# Mutating a minibinder against a Streptomyces MoaD/ThiS family protein

Our target was a MoaD/ThiS family protein from Streptomyces.

Target sequence: MKIHVSGILRKYVDYRKDLAYDAPTVRAGLEQLCSEYPQLATILFEGNGDISAVHRLFLNGDQLASDTLDAPTTANDTIDIITAIAGGSRR

Starting binder: QSPFSEEEEKEIERVQESMLKKAAKIGGSAMLYYRLHKAIDKVIDGEISLDDAAQEMLELIKAAQ

Structure prediction before any mutation:
């Protein structure tokens, strides 16, 4: 899949537009991204290993639920990482 | 290495934060946040100015109200 770190968070991945990983699931791709950019890991994940509630994930333009990180991916899939304001909209 | 000066980076961050706060005040959806980030991405990609992105973001927020 390709991972797009959106907005100002791109400063943590050297402003690269898209990062390609050979990973079978969304979670595996995020783990590879954070292995390459360890500082980003502290921003994306809580201490318990869950994605921080301030972020949203999109797969091919559709929002992923927080419990679907084990969803399978292919080489043509694109994941967008979006930051929202902490404690904002609940759902 | 950043393609932006410290001042440019802070200004992009300030505009992004301002717009995300406005979206939160109106109860904006995840799709609204997604579209706001796509506007900022155009600035980072060199496609539009920060002022043009801010205008696009305000229009997106108004349309979502």
């Amino acid at each position: 899949m390709k991972i797009h770190v959106s907005g100002i968070l791109r400063k943590y991945v050297d402003y690269r537009k898209d990062l390609a990983y050979d990973a079978p699931t969304v979670r595996a791709g995020l783990e590879q991204l954070c292995s390459e950019y360890p500082q980003l890991a502290t921003i994306l994940f809580e201490g318990n290993g869950d994605i921080s509630a301030v972020h949203r994930l999109f797969l091919n333009g559709d929002q992923l639920a927080s419990d679907t990180l084990d969803a399978p991916t292919t080489a043509n899939d694109t994941i967008d990482i979006i930051t929202a304001i902490a404690g904002g909209s609940r759902r | 290495q950043s393609p932006f000066s410290e001042e440019e980076e802070k200004e992009i961050e300030r505009v992004q934060e301002s717009m995300l706060k406005k979206a939160a005040k109106i109860g904006g959806s995840a799709m609204l946040y997604y579209r706001l980030h796509k506007a900022i991405d155009k600035v980072i990609d060199g496609e539009i100015s920060l002022d043009d992105a801010a205008q696009e973001m305000l229009e997106l927020i108004k349309a979502a109200q």

Every structure and outcome here was computed rather than measured, by predicting each complex and evaluating its interface.

## A30->N

So here was the deal with the A30->N mutant: it was predicted to bind about as well as the starting design. In the binder's second helix, A30 rested against the target's Q63. Asparagine added hydrogen bonds to target R56 and Q63, and binder Y34 picked one up with target D80. Perhaps these bonds only repaid the cost of taking polar groups out of water. The starting design stayed.

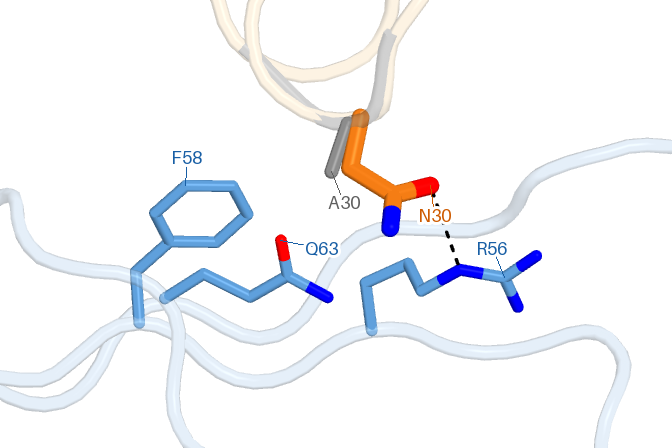
A30->N, with the old side chain in gray, the new one in orange, and target R56, F58 and Q63 in blue. Each close-up shows one of several predicted models, with close polar atoms joined by dashes; the description keeps to bonds found in a majority of the models.

## H37->N

Versus the best design so far, H37->N bound better in the prediction. In the second helix, H37 lay against target S6, I82 and T83 and hydrogen-bonded to the T83 backbone. Asparagine kept that bond and the contacts with S6 and I82. Meanwhile, binder L20 reached target T83, and binder D41 gained a hydrogen bond to target S6. The smaller side chain may have let its neighbors settle closer. This mutation was carried forward.

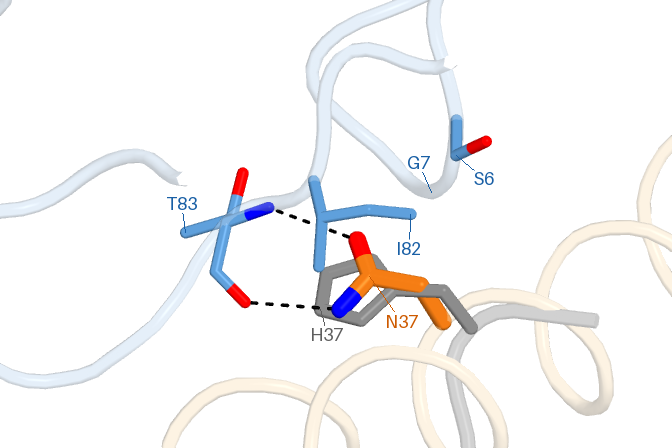
H37->N beside target S6, G7, I82 and T83.

## K10->A

For this binder, K10->A was computed to be binding-neutral. Position 10 sat in the binder's first helix, where neither lysine nor alanine made lasting contact with the target, so there was presumably little to lose. The mutation was not kept.

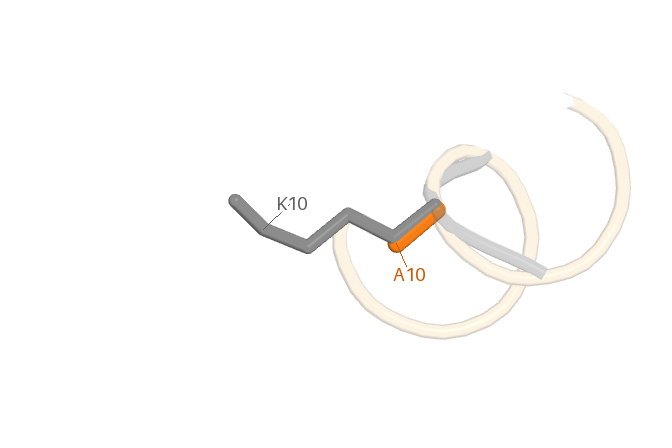
K10->A, with no target residue near enough to be drawn.

## F4->P + A30->N + Y33->L

In the presence of F4->P + A30->N + Y33->L, predicted binding appeared enhanced. Proline in the binder's opening loop still touched target Y15, and leucine in the second helix still touched target A84, so neither contact needed an aromatic ring. Binder N30 again hydrogen-bonded to target R56 and Q63.

Elsewhere, binder E17 reached target A86 and the G87 backbone, while binder S2 left target Y15, and binder L20 and A24 left target I85. A30->N alone had been neutral in the starting design, and we could not credit any single mutation. All three were carried forward.

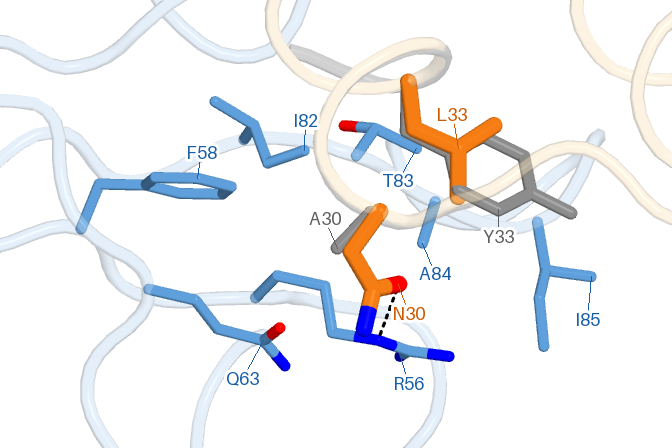
A30->N and Y33->L near target R56, F58, Q63 and A84.

## N30->Y + Y34->L

The N30->Y + Y34->L mutations reduced predicted affinity for the target. Both sat in the second helix. Tyrosine at 30 leaned on target F58 and Q63 but gave up the amide's hydrogen bonds to R56 and Q63. Leucine at 34 held on to target F58 while losing D80 and I82, and binder N37 slipped off target S6. A new salt bridge from binder D41 to target R10 apparently could not compensate, and the pair was dropped.

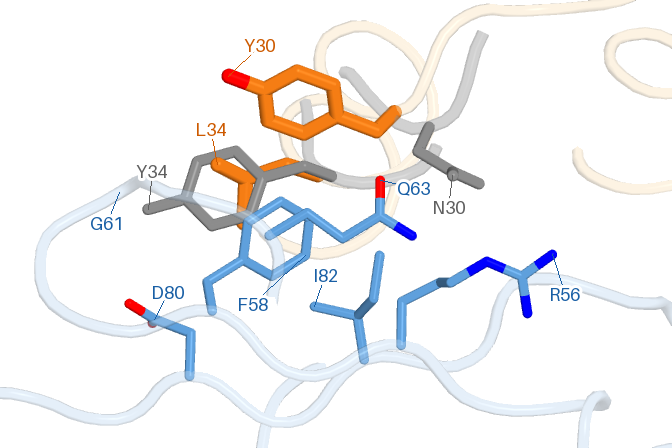
N30->Y + Y34->L facing target R56, F58, Q63, D80 and I82.

## E17->N + Y34->V

As a mutant of the best design so far, E17->N + Y34->V was modelled as a stronger binder. In the first helix, asparagine did what glutamate had done, touching target A86 and hydrogen-bonding to the G87 backbone, but without the charge. Valine at 34 kept target F58 and I82 and let go of D80.

Notice that valine retained target I82 where leucine had not, so its compact, branched shape may have suited this hydrophobic patch. Binder L20 also gained target A84, and binder D41 formed a salt bridge with target R10. The two mutations' effects could not be separated, and both were carried forward.

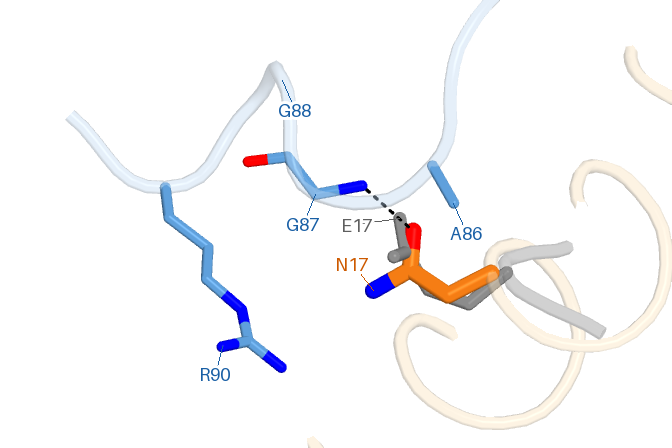
E17->N alongside target A86, G87, G88 and R90.

## N17->E + N30->A + V34->Y

Here was the deal with N17->E + N30->A + V34->Y: it was predicted to bind worse. All three restored starting residues. Glutamate kept the contacts with target A86 and G87, and tyrosine regained target D80, but alanine could not hydrogen-bond to target R56 or Q63. That was the clearest loss, although the added charge at 17 or bulk at 34 may also have mattered. None was kept.

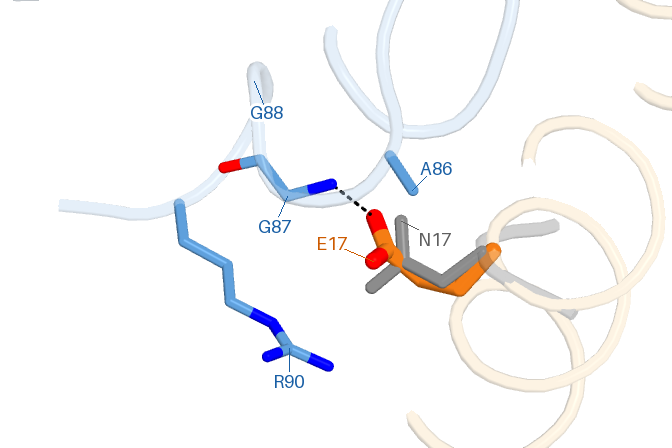
N17->E alongside target A86, G87, G88 and R90.

## L20->V + D41->R

Versus the best design so far, L20->V + D41->R was predicted to bind far worse. The mutant could not be placed reliably on the target, so we had only the old contacts to reason from. In the binder's first helix, L20 had lain along target T83 through A86. In the second, D41 had bonded to target S6, the G7 backbone and R10. Valine may have fallen short, and arginine would have brought a positive charge next to target R10. Both were discarded.

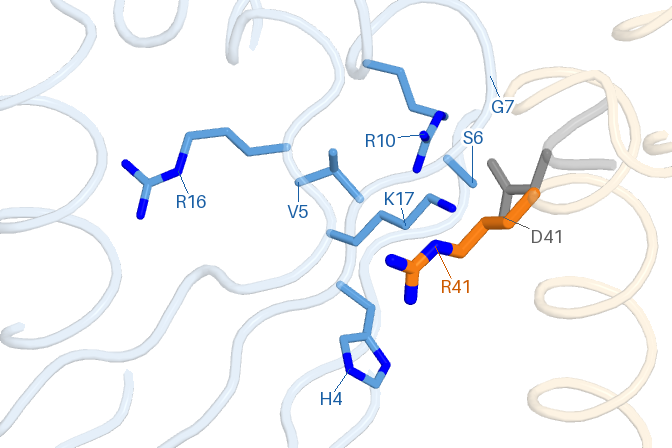
D41->R near target H4, S6, G7 and R10.

## E13->P + K21->T

For this binder, E13->P + K21->T hindered predicted binding. Proline still touched target I8 but lost glutamate's salt bridge to target K11, and threonine only grazed target A86, where lysine had rested. Proline also lacks the backbone hydrogen that a helix relies on. It may have distorted the first helix, since binder E9 and I12 lost their packing against target K11 and I8, respectively. The pair was left behind.

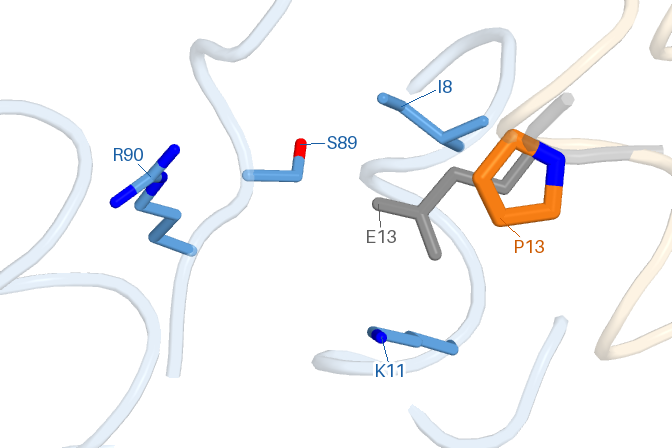
E13->P near target I8, K11, S89 and R90.

## L20->S + V34->Y + D41->T

With L20->S + V34->Y + D41->T present, modelled binding appeared greatly diminished. Serine traded leucine's broad hydrophobic contact for a hydrogen bond to the target's A84 backbone. Threonine kept the bond to target G7 but lost S6 and the R10 salt bridge. Tyrosine added a hydrogen bond to target D80, which did not rescue the mutant. Changing binder L20 and D41 together had again gone badly, though their separate shares were unknown. Nothing was kept.

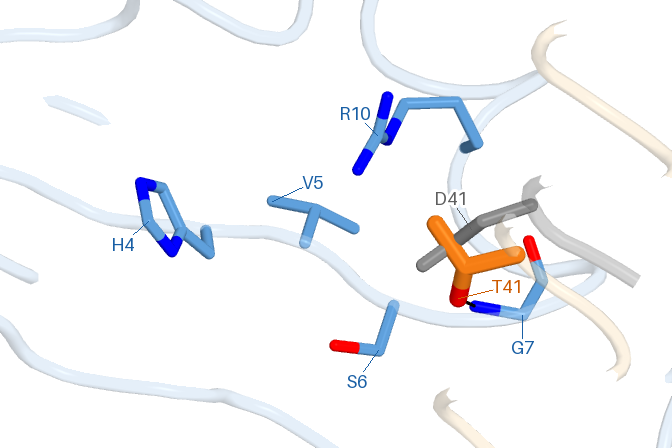
D41->T near target H4, S6, G7 and R10.

## N37->E + I44->M + D45->S

The N37->E + I44->M + D45->S mutations sharply reduced predicted affinity, and no trustworthy arrangement of the complex emerged. Along the binder's second helix, N37 had bonded to the target's T83 backbone, I44 had covered target R10 and Y15, and D45 had paired with that same arginine. Glutamate may have forced a charge into a snug site, while serine removed a charge partner for target R10. All three were dropped.

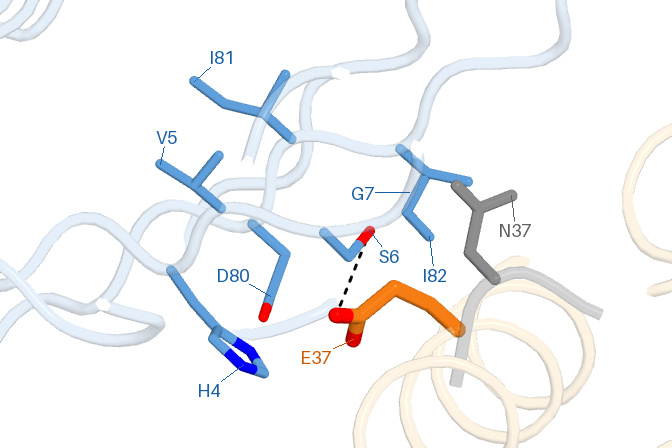
N37->E among target H4, S6, G7, D80 and I82.

## E9->A + L33->M + I40->Y

As a mutant of the best design so far, E9->A + L33->M + I40->Y was a far weaker predicted binder. Alanine in the first helix lost the salt bridge to target K11 and the hydrogen bond to target Y15. Methionine kept target A84. In the second helix, I40 had sat against target G7, and tyrosine extended to I8 as well. Its ring may have crowded the site, because binder I12 lost its packing on target I8 and binder Q16 lost its bond to that residue's backbone. The mutant was set aside.

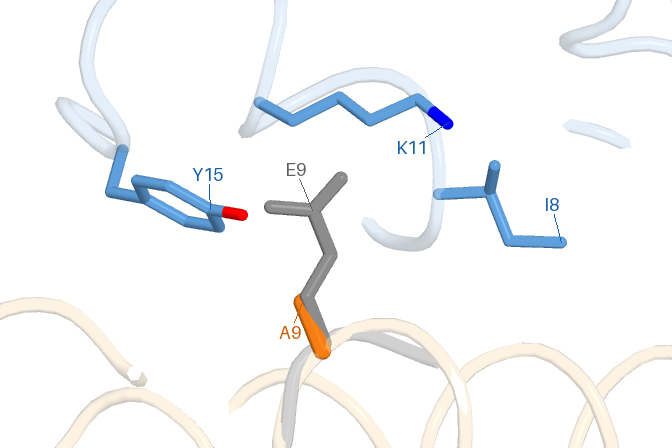
E9->A facing target I8, K11 and Y15.

## E9->F + N17->Y + I40->Q

So here was the deal with E9->F + N17->Y + I40->Q: it was expected to bind far worse. Phenylalanine spread over target I8, K11 and Y15, tyrosine over target I8, A86 and G87, and glutamine stayed on target G7. But the polar bonds made by binder E9 and N17 were gone. Binder I12 and Q16 again loosened their hold on target I8, and binder K38 lost its salt bridge to target D80. Aromatic packing seemed a poor replacement, and none of these was kept.

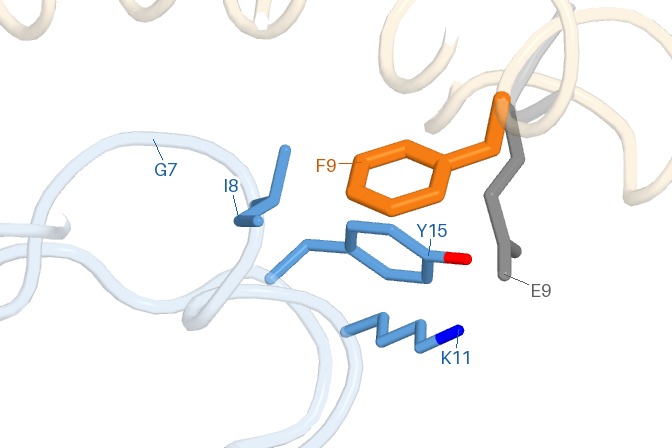
E9->F facing target G7, I8, K11 and Y15.

## P4->L + E9->L + L33->V

Versus the best design so far, P4->L + E9->L + L33->V bound far worse in the model. Valine kept target A84, but binder positions 3 and 4 came away from target Y15. Leucine at 9 touched that tyrosine, yet could neither hydrogen-bond to it nor pair with target K11. Every mutant lacking binder E9 had fallen steeply, which suggested that its carboxylate mattered, though it was never changed alone. This set was discarded too.

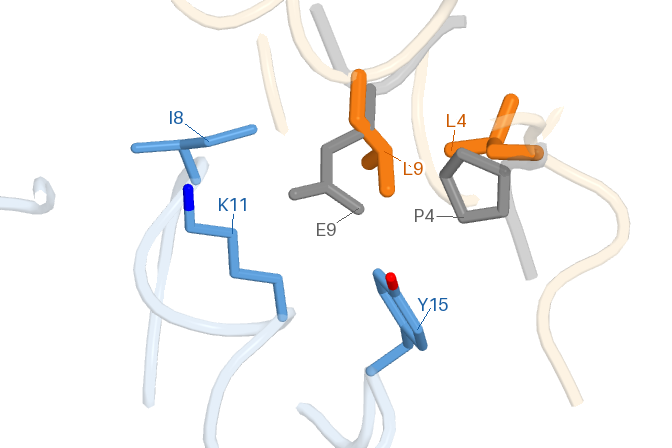
E9->L and P4->L near target I8, K11 and Y15.

## K10->A + M19->Q + K21->A

For this binder, K10->A + M19->Q + K21->A left predicted binding about the same. All three sat in the first helix. Positions 10 and 19 had no persistent target contact before or after, and alanine at 21 merely brushed target A86. Lysine's packing there therefore seemed dispensable, hinting that proline had been the larger problem in E13->P + K21->T. The best design so far stood.

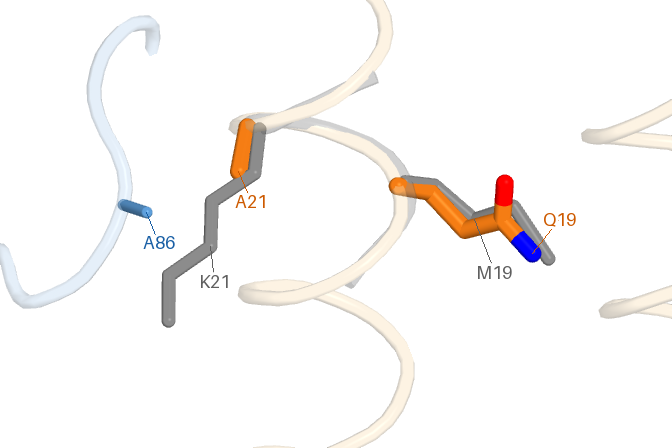
K21->A and M19->Q with target A86.

## I44->Y

In the presence of I44->Y, computed binding appeared unaffected. Tyrosine kept isoleucine's contacts with target R10 and Y15 and added G7 and I8. However, binder E9 lost its hydrogen bond to target Y15, and binder I12 came off target I8. The gains and losses may have cancelled, and isoleucine stayed.

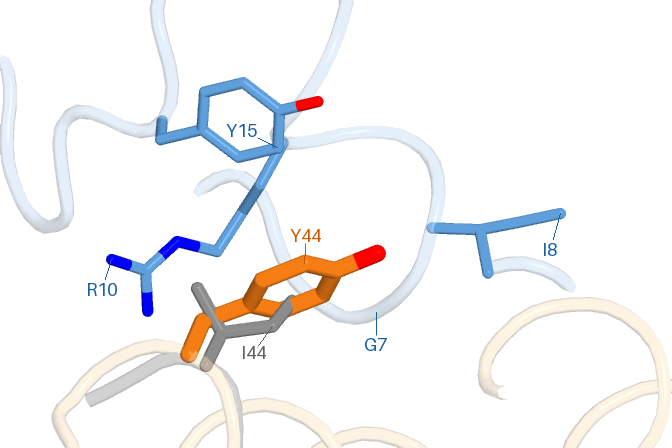
I44->Y beside target G7, I8, R10 and Y15.

## P4->F + N17->E + N30->A

The P4->F + N17->E + N30->A mutations greatly reduced predicted affinity. Phenylalanine still lay against target Y15, but this time glutamate at 17 lost its hold on target A86 and G87. Alanine at 30 kept target F58 without the hydrogen bonds to R56 and Q63. Losing both polar attachments at once may explain the size of the drop. None was carried forward.

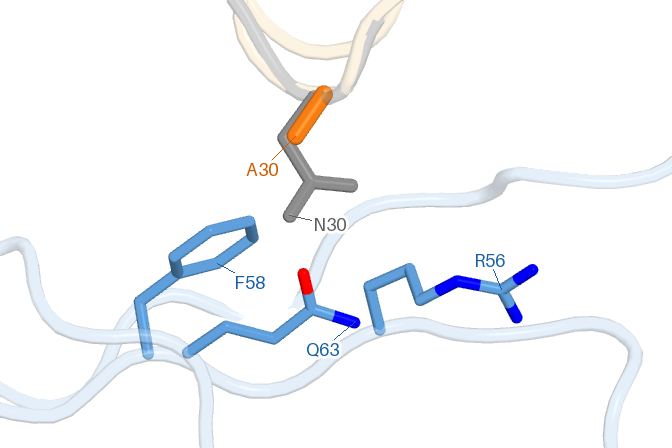
N30->A facing target R56, F58 and Q63.

## H37->N + F4->P + A30->N + Y33->L + E17->N + Y34->V

The best design overall carried these six mutations. It was predicted to bind far better than the starting design, with a confidently modelled interface.

Final binder: QSPPSEEEEKEIERVQNSMLKKAAKIGGSNMLLVRLNKAIDKVIDGEISLDDAAQEMLELIKAAQ

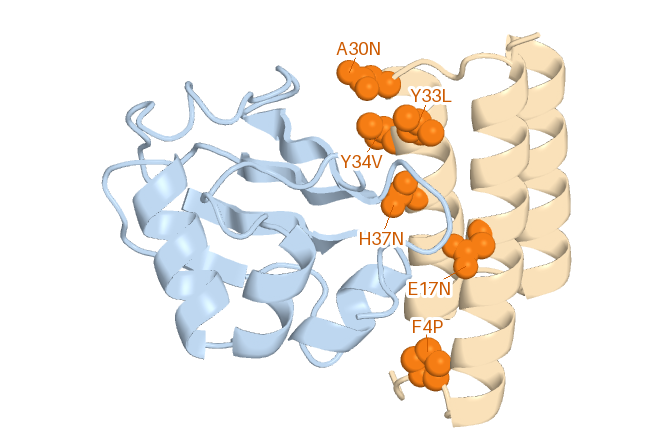
The whole final complex, with the target in pale blue, the binder in pale orange, and side chains that differ from the start as orange spheres.

So what did this target want? Most mutations came in groups, so much of the answer was inference. Around the target's R10 and K11, the predictions favored acidic side chains: binder E9 and E13 for the lysine, and binder D41 and D45 for the arginine. Nearby, binder I12, I40 and I44 supplied hydrophobic contact with target I8, G7 and Y15, respectively, and binder P3 and P4 also rested on that tyrosine.

They favored neutral amides for hydrogen bonding, with binder Q16, N17 and N37 meeting the target's backbone and binder N30 meeting target R56 and Q63. H37->N was the only improvement traced to a single mutation. They also favored moderately sized aliphatic side chains, with binder L20 and L33 around target A84, and binder V34 on target F58 and I82.

The predictions went against mutants that stripped the acids from binder positions 9 or 41, shortened L20, charged position 37, replaced I40 or put proline within the first helix. Larger aromatic rings often added contacts, but no mutant that introduced one improved predicted binding.